# An antibody against the Rho RNA-binding domain of Ehrlichia chaffeensis

Let's begin with an arginine, in a charged loop of the target, that touches both chains of our antibody Fv. The target is the RNA-binding domain of transcription termination factor Rho 1 from Ehrlichia chaffeensis.

Target sequence: AAIGGGVVEILSDGFGFLRSPEANYAASGDDVYISAGQIKKFNLRTGDIVSGEIRAPSEKERYFTLVKAHSINFTD

Starting antibody: VH: QVQLQQWGAGLLKPSETLSLTCAVYGGSVSSASLSWIRQPPGKGLEWIGEITRTGRLLYNPSLKSRVTMSVDTSKNQFSLKVSSVTAADTAVYFCARESSGRNLTVVWGKGTTVTVSS VL: QSVLTQPPSASGTPGQRVSISCSGSSSNGGLVLVWWYQQLPGTAPKLLIFDMDRRPSGVPDRFSGSKSGTSASLAISGLRSEDEADYYCAATYLNSPDEVFGTGTKVTVL

In silico complex, binder last:
Amino acid sequence: AAIGGGVVEILSDGFGFLRSPEANYAASGDDVYISAGQIKKFNLRTGDIVSGEIRAPSEKERYFTLVKAHSINFTD
Amino acid sequence: QVQLQQWGAGLLKPSETLSLTCAVYGGSVSSASLSWIRQPPGKGLEWIGEITRTGRLLYNPSLKSRVTMSVDTSKNQFSLKVSSVTAADTAVYFCARESSGRNLTVVWGKGTTVTVSS
Amino acid sequence: QSVLTQPPSASGTPGQRVSISCSGSSSNGGLVLVWWYQQLPGTAPKLLIFDMDRRPSGVPDRFSGSKSGTSASLAISGLRSEDEADYYCAATYLNSPDEVFGTGTKVTVL
Repeated sequence: AAIGGGVVEILSDGFGFLRSPEANYAASGDDVYISAGQIKKFNLRTGDIVSGEIRAPSEKERYFTLVKAHSINFTD
Repeated sequence: QVQLQQWGAGLLKPSETLSLTCAVYGGSVSSASLSWIRQPPGKGLEWIGEITRTGRLLYNPSLKSRVTMSVDTSKNQFSLKVSSVTAADTAVYFCARESSGRNLTVVWGKGTTVTVSS
Repeated sequence: QSVLTQPPSASGTPGQRVSISCSGSSSNGGLVLVWWYQQLPGTAPKLLIFDMDRRPSGVPDRFSGSKSGTSASLAISGLRSEDEADYYCAATYLNSPDEVFGTGTKVTVL
């Protein structure tokens, strides 16, 4: 599994993305999808800074997906 | 402000290869998602494909066998080729660039009219 | 194969509210991100809404978007004559790599 990170943005229907600003040192990749279940599980809020394990999309998928959060706002 | 300038041959015969280029000003091809979209006369928009920020090439499945997209980072340009054209490929072709982040922008080129003779 | 269906036309008088639906397939896990574009005759499309309900800088707040499962909607409140244009939704799905454009809606201001 790869490691990725970004800033959480929760959308109106309850799922979200890790957003990577254009000049983000840690990643140059696409936004990372975060399921509504993970948002609830980790009590994520828009603006939280997350790093963790990400999974690349398969040929039939569109988005990278957060698999496991390792840190939230620089704490475990 | 990001701007796109696009060019390419506008009149083709059947079986030729359509080749279009889009240059990015005020931004980078490496920092955004890059797309090609076309619009036949009097009809709606049809997605052709996208080059993601990680370099993944995504193609409309109905066109995938004939379409190739590429990026030239040294020229800050991206390109579209459509092989074996027919009259059904007559359309205005647009390039587009989507930034990321909370202040997401999508900028479109002005379009290139491509006519495939019958 | 995926299609986003929009009504072919919609109309209203100045000041009215007009809504445009955008209906997708459930077979790909429902819609994830939705964009709305305005296209004036002879021009490239212009972004009105991204991420289902967000407006880029410079787009008036009388344009609003929403999403529910496999469908999305654009609303134009306080309709003005300059809103007469073609409107397209575009969307992505979780279980498909594709981006799909809607069939388009011509808005007429009466």

That arginine is R62. Antibody residues are marked heavy or light, unmarked residues are the target's, and numbering is sequential along each chain. Every structure and effect here comes from computational prediction rather than measurement.

## Light D51V and D53T

With light D51V and D53T, predicted affinity stays about where it was. The aspartates' salt bridge to R19 and hydrogen bond to S12 disappear, and the antibody shifts. New heavy chain contacts may compensate. We keep the starting design.

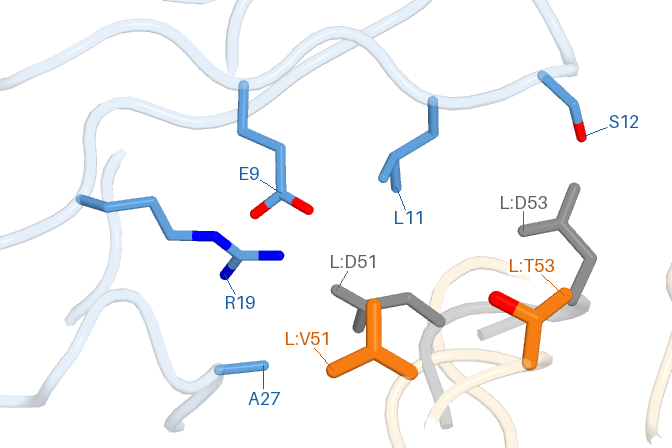
Light D51V and D53T near target S12 and R19, with old side chains gray, new ones orange and target residues blue. The close-ups each come from a single predicted structure, whose polar contacts are dashed; the text counts only contacts that most of the models share.

## Heavy R53Y and light S96K

What happens to modelled binding with heavy R53Y and light S96K is that it roughly stays put. The tyrosine trades a salt bridge with D31 for contact with E22 and A23. Light 96 still bonds to K60, backbone to backbone. Neither mutation is kept.

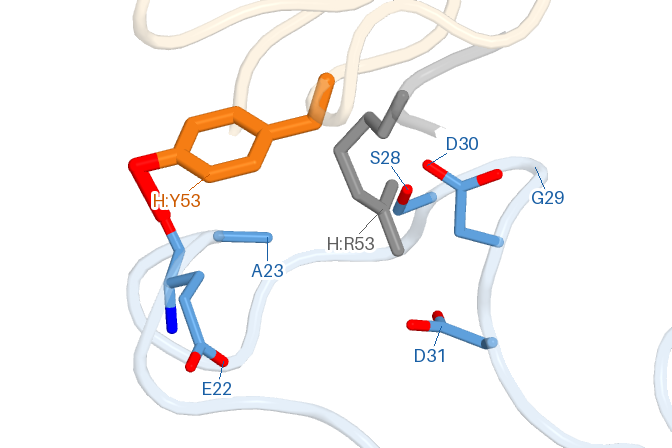
Heavy R53Y near target E22, A23 and D31.

## Heavy R53Y and light T92Y

In the prediction, heavy R53Y with light T92Y appears to compromise binding severely. Light 92 still reaches R62 but loses its packing and hydrogen bond with Y63. Since the previous mutant tolerates heavy R53Y, suspicion falls on the bulky ring at light 92.

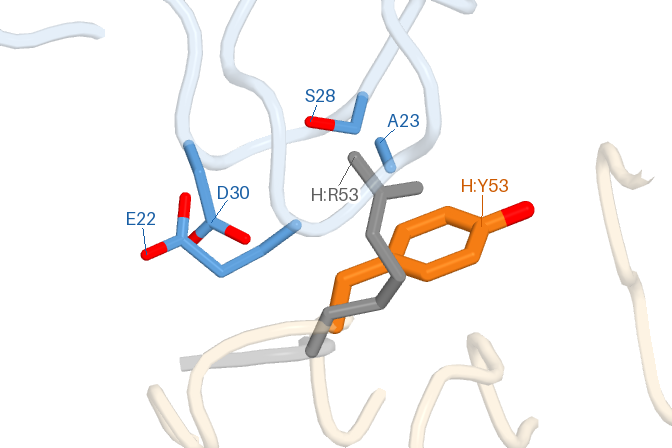
Heavy R53Y near target E22, A23 and D30, with the old binder laid onto the new pose.

## Heavy L58W and S100R

It seems that heavy L58W and S100R, placed in the running best, are inconsequential for predicted binding. Two residues that only graze the target become a tryptophan against P57 and an arginine against R19. Heavy R56 loses two hydrogen bonds, perhaps offsetting this. We set the pair aside.

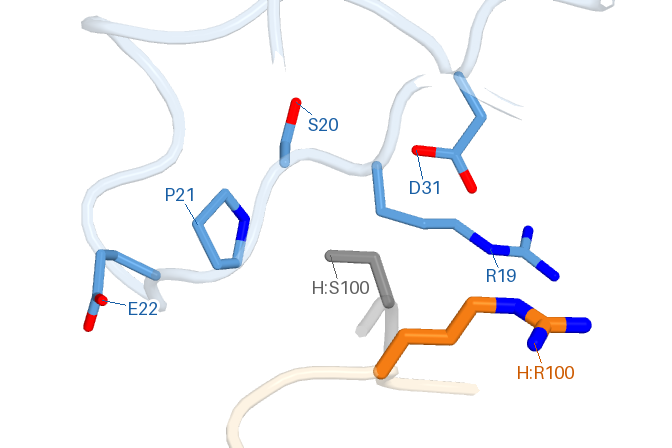
Heavy S100R near target R19 and P21.

## Heavy R53N and light V32Y

With heavy R53N and light V32Y, computed affinity falls sharply. The asparagine gives up the D31 salt bridge. Where valine rests against F15, F17 and Y63, tyrosine leaves F15 and bonds to R19 and D31. The antibody shifts, possibly to accommodate that ring.

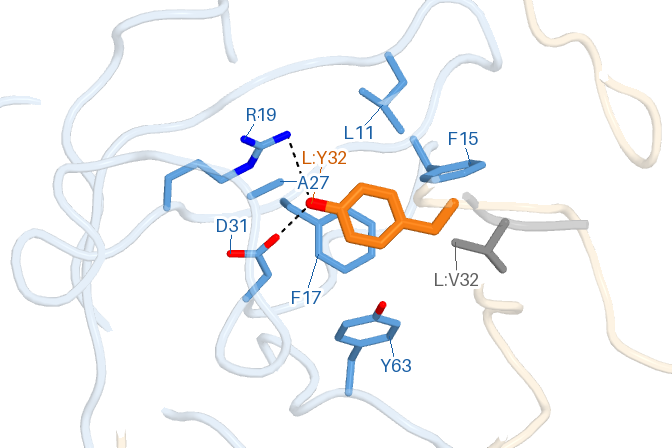
Light V32Y among target F15, F17, R19, D31 and Y63.

## Heavy S100N with light L33F, D51E and P97E

What happens to predicted binding with heavy S100N and light L33F, D51E and P97E is that it goes down. The first three add contacts between A23 and A27, but light 97 stops packing against K60, and heavy R56 lets go of P57, S58 and E61. The new contacts apparently cannot compensate.

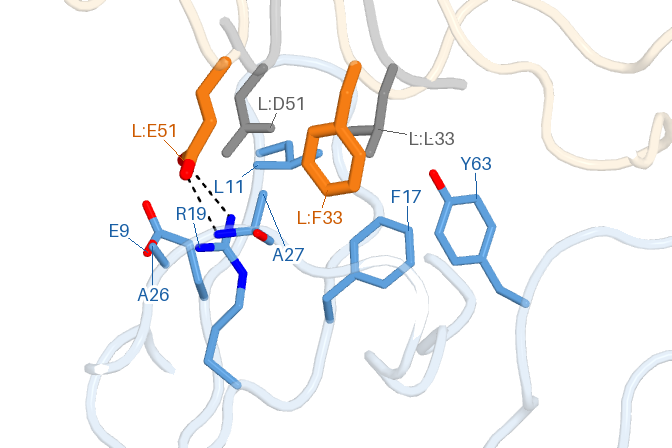
Light L33F and D51E near target F17, R19 and A27.

## Heavy E50D, R53Y and R97K with light L33M

As modelled, heavy E50D, R53Y and R97K with light L33M appear to weaken binding. Heavy 50 keeps its salt bridge to R62, and heavy 97 has no lasting contact either way. The cost may lie in heavy 53 losing D31, light 33 losing Y63, or the accompanying shift.

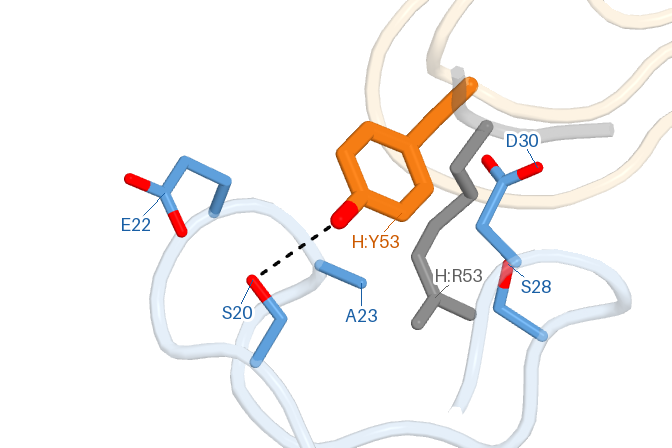
Heavy R53Y near target S20, E22 and S28, with the old binder laid onto the new pose.

## Light T92I and P97D

Light T92I and P97D, placed in the running best, seem strongly unfavorable to predicted binding. The original pair holds K60, R62 and Y63, and isoleucine lacks threonine's hydroxyl. The mutant cannot be placed reliably, however, so we have no new contacts to explain the loss.

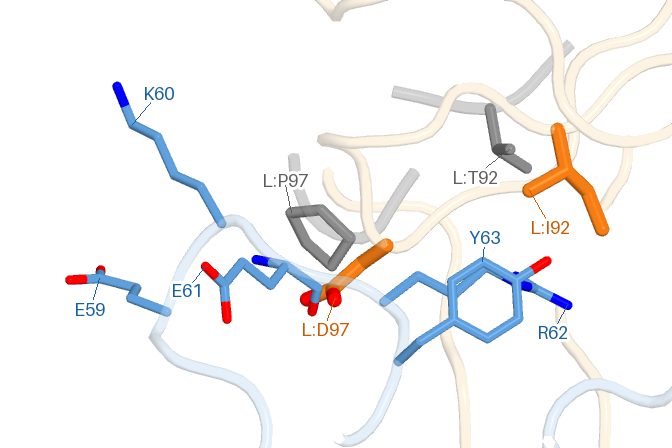
Light T92I and P97D with target K60, R62 and Y63.

## Light S96D and P97T

With light S96D and P97T, expected affinity is essentially unchanged. The hydrogen bonds to K60 and R62 survive, plausibly because they use the antibody's backbone, and threonine lies against K60 as proline does. The starting design remains our running best.

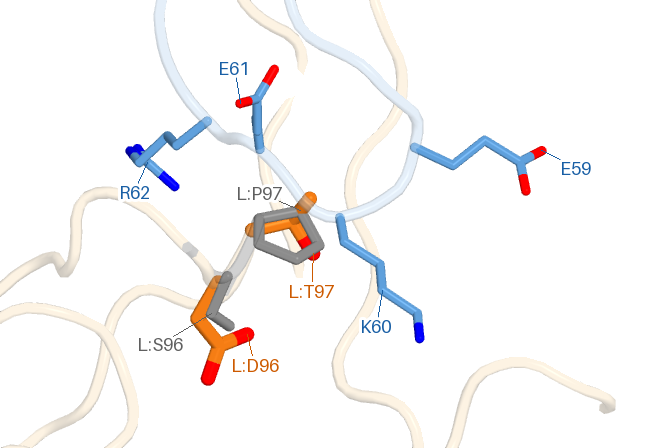
Light S96D and P97T beside target K60 and R62.

## Heavy R102S and light T92L

What happens to computed binding with heavy R102S and light T92L? It goes down. Heavy 102 makes little contact before or after. Leucine at light 92 keeps R62 but loses Y63, and light L33 slips off F17 and Y63, suggesting a loosened hold on the aromatic patch.

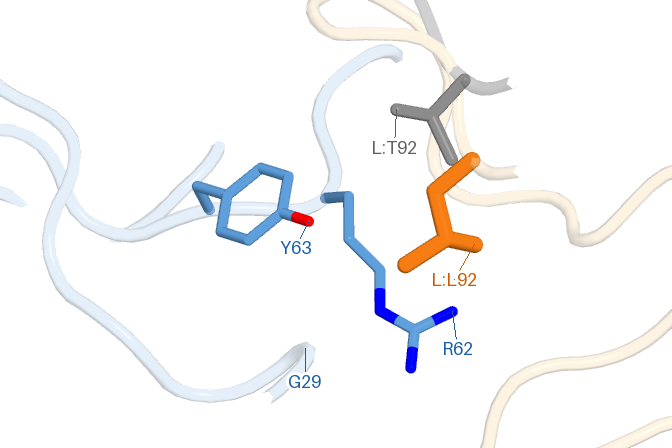
Light T92L near target R62 and Y63.

## Light Y93E and E99Q

In the calculation, light Y93E and E99Q appear to compromise binding. Light 93 loses its faint contact with R62 and Y63, while light 99 still brushes R62. The antibody shifts, but these marginal contacts do not explain the result.

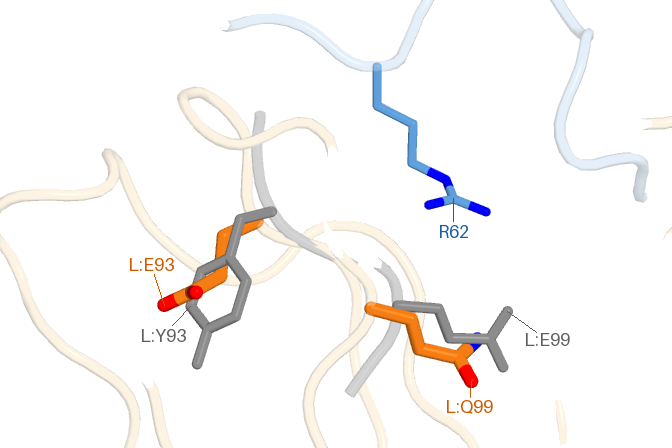
Light Y93E and E99Q around target R62.

## Heavy T54N and R56D with light L33M and S96G

It seems that heavy T54N and R56D with light L33M and S96G are highly unfavorable to modelled binding. No dependable structure emerges. Heavy R56 normally bonds to the backbone of S58 and E61, which a short, acidic aspartate probably cannot do, though any of these mutations could contribute.

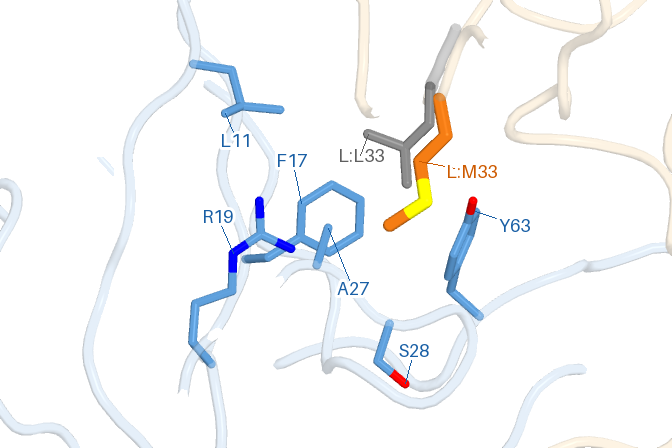
Light L33M with target F17 and Y63.

## Heavy S100R and light N95D

With heavy S100R and light N95D, predicted affinity rises. Both replace residues with little contact. The arginine lies against R19 and the aspartate near E61, so charge pairing does not explain it. That packing, or a new backbone bond from light L94 to R62, may help, although heavy S100R brings no gain alongside heavy L58W. This mutant becomes the running best.

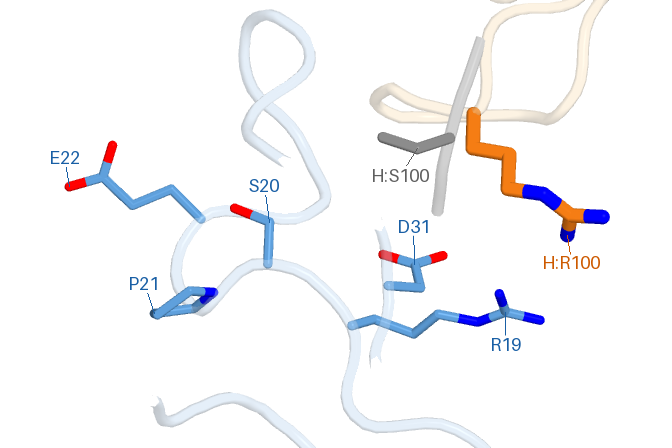
Heavy S100R near target R19 and P21.

## Heavy R53Q and G101R with light V32L and P97S

What happens to modelled binding with heavy R53Q and G101R and light V32L and P97S is that it goes up. Glutamine gives up the D31 salt bridge but bonds to G29 and removes a positive charge near R19. Heavy R101 now meets E22, and heavy R102 gains a salt bridge there, so this acidic spot may welcome positive charge. Light L32 keeps F15, Y33 and Y63, and light S97 keeps the backbone bond to R62. All four carry forward, with no single one credited.

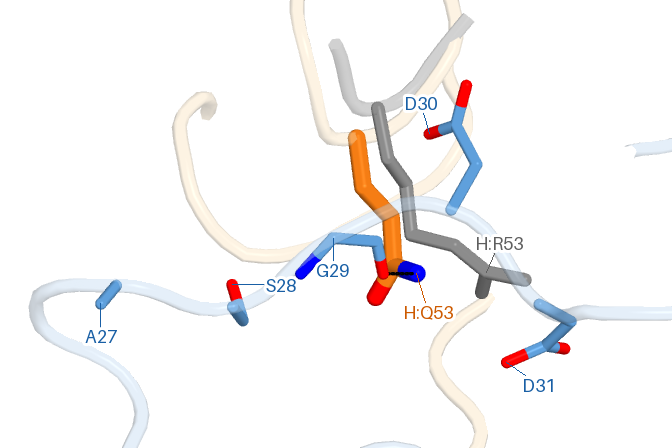
Heavy R53Q beside target G29, D30 and D31.

## Heavy Q53Y and light S97H

As computed, heavy Q53Y and light S97H appear to weaken binding. Histidine adds contact with K60 and R62, while tyrosine trades the G29 hydrogen bond for packing against G29 and D30. Heavy T52 and T54 each lose a bond to D30, which may outweigh the added packing.

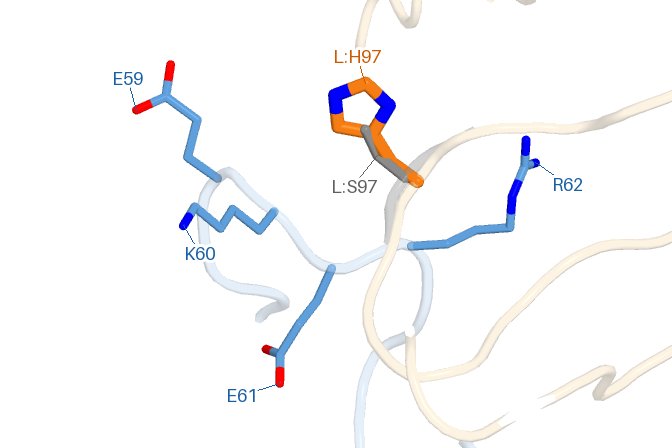
Light S97H beside target K60 and R62.

## Heavy T54S and light G30D

Heavy T54S and light G30D, placed in the running best, seem slightly favorable to predicted binding. Serine sheds threonine's packing against G29 and D30 but keeps the hydrogen bonds to D30. Light 30 makes no lasting contact either way, so the contacts leave this small gain unexplained. We keep both.

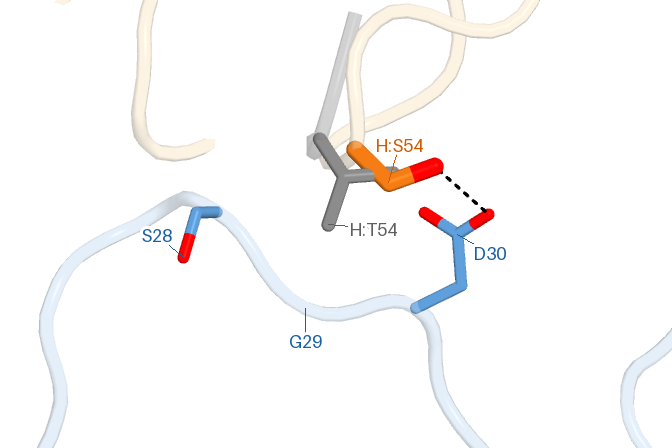
Heavy T54S beside target G29 and D30.

## What this target wants

That mutant is our overall best, with predicted binding far better than the start. It carries heavy R53Q, T54S, S100R and G101R, and light G30D, V32L, N95D and P97S.

Final antibody: VH: QVQLQQWGAGLLKPSETLSLTCAVYGGSVSSASLSWIRQPPGKGLEWIGEITQSGRLLYNPSLKSRVTMSVDTSKNQFSLKVSSVTAADTAVYFCARESRRRNLTVVWGKGTTVTVSS VL: QSVLTQPPSASGTPGQRVSISCSGSSSNGDLLLVWWYQQLPGTAPKLLIFDMDRRPSGVPDRFSGSKSGTSASLAISGLRSEDEADYYCAATYLDSSDEVFGTGTKVTVL

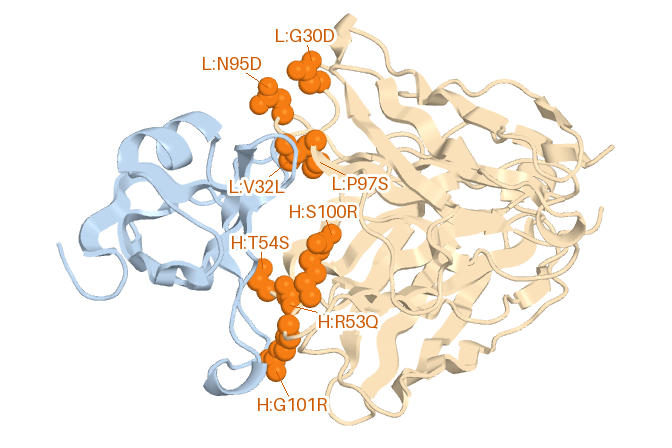
The final complex, with the target pale blue, the binder pale orange and side chains that differ from the start as orange spheres.

Because the mutations come in groups, advice on single positions is inference. Around R62, the predictions favor an acid at heavy 50, arginine at heavy 56 to bond with the loop's backbone, and threonine at light 92 to bond with Y63. They favor aliphatic residues at light 32 and 33 against the aromatic patch, modest polar residues at heavy 52 to 54 around D30, and arginines at heavy 100 to 102 facing R19 and E22.

Light 96, which bonds through its backbone, accepts either charge. What the predictions disfavor, in the combinations tried, is a larger, more hydrophobic residue at light 92, tyrosine at light 32, an acid at heavy 56 or light 97, and extra packing bought at the expense of the hydrogen bonds to D30.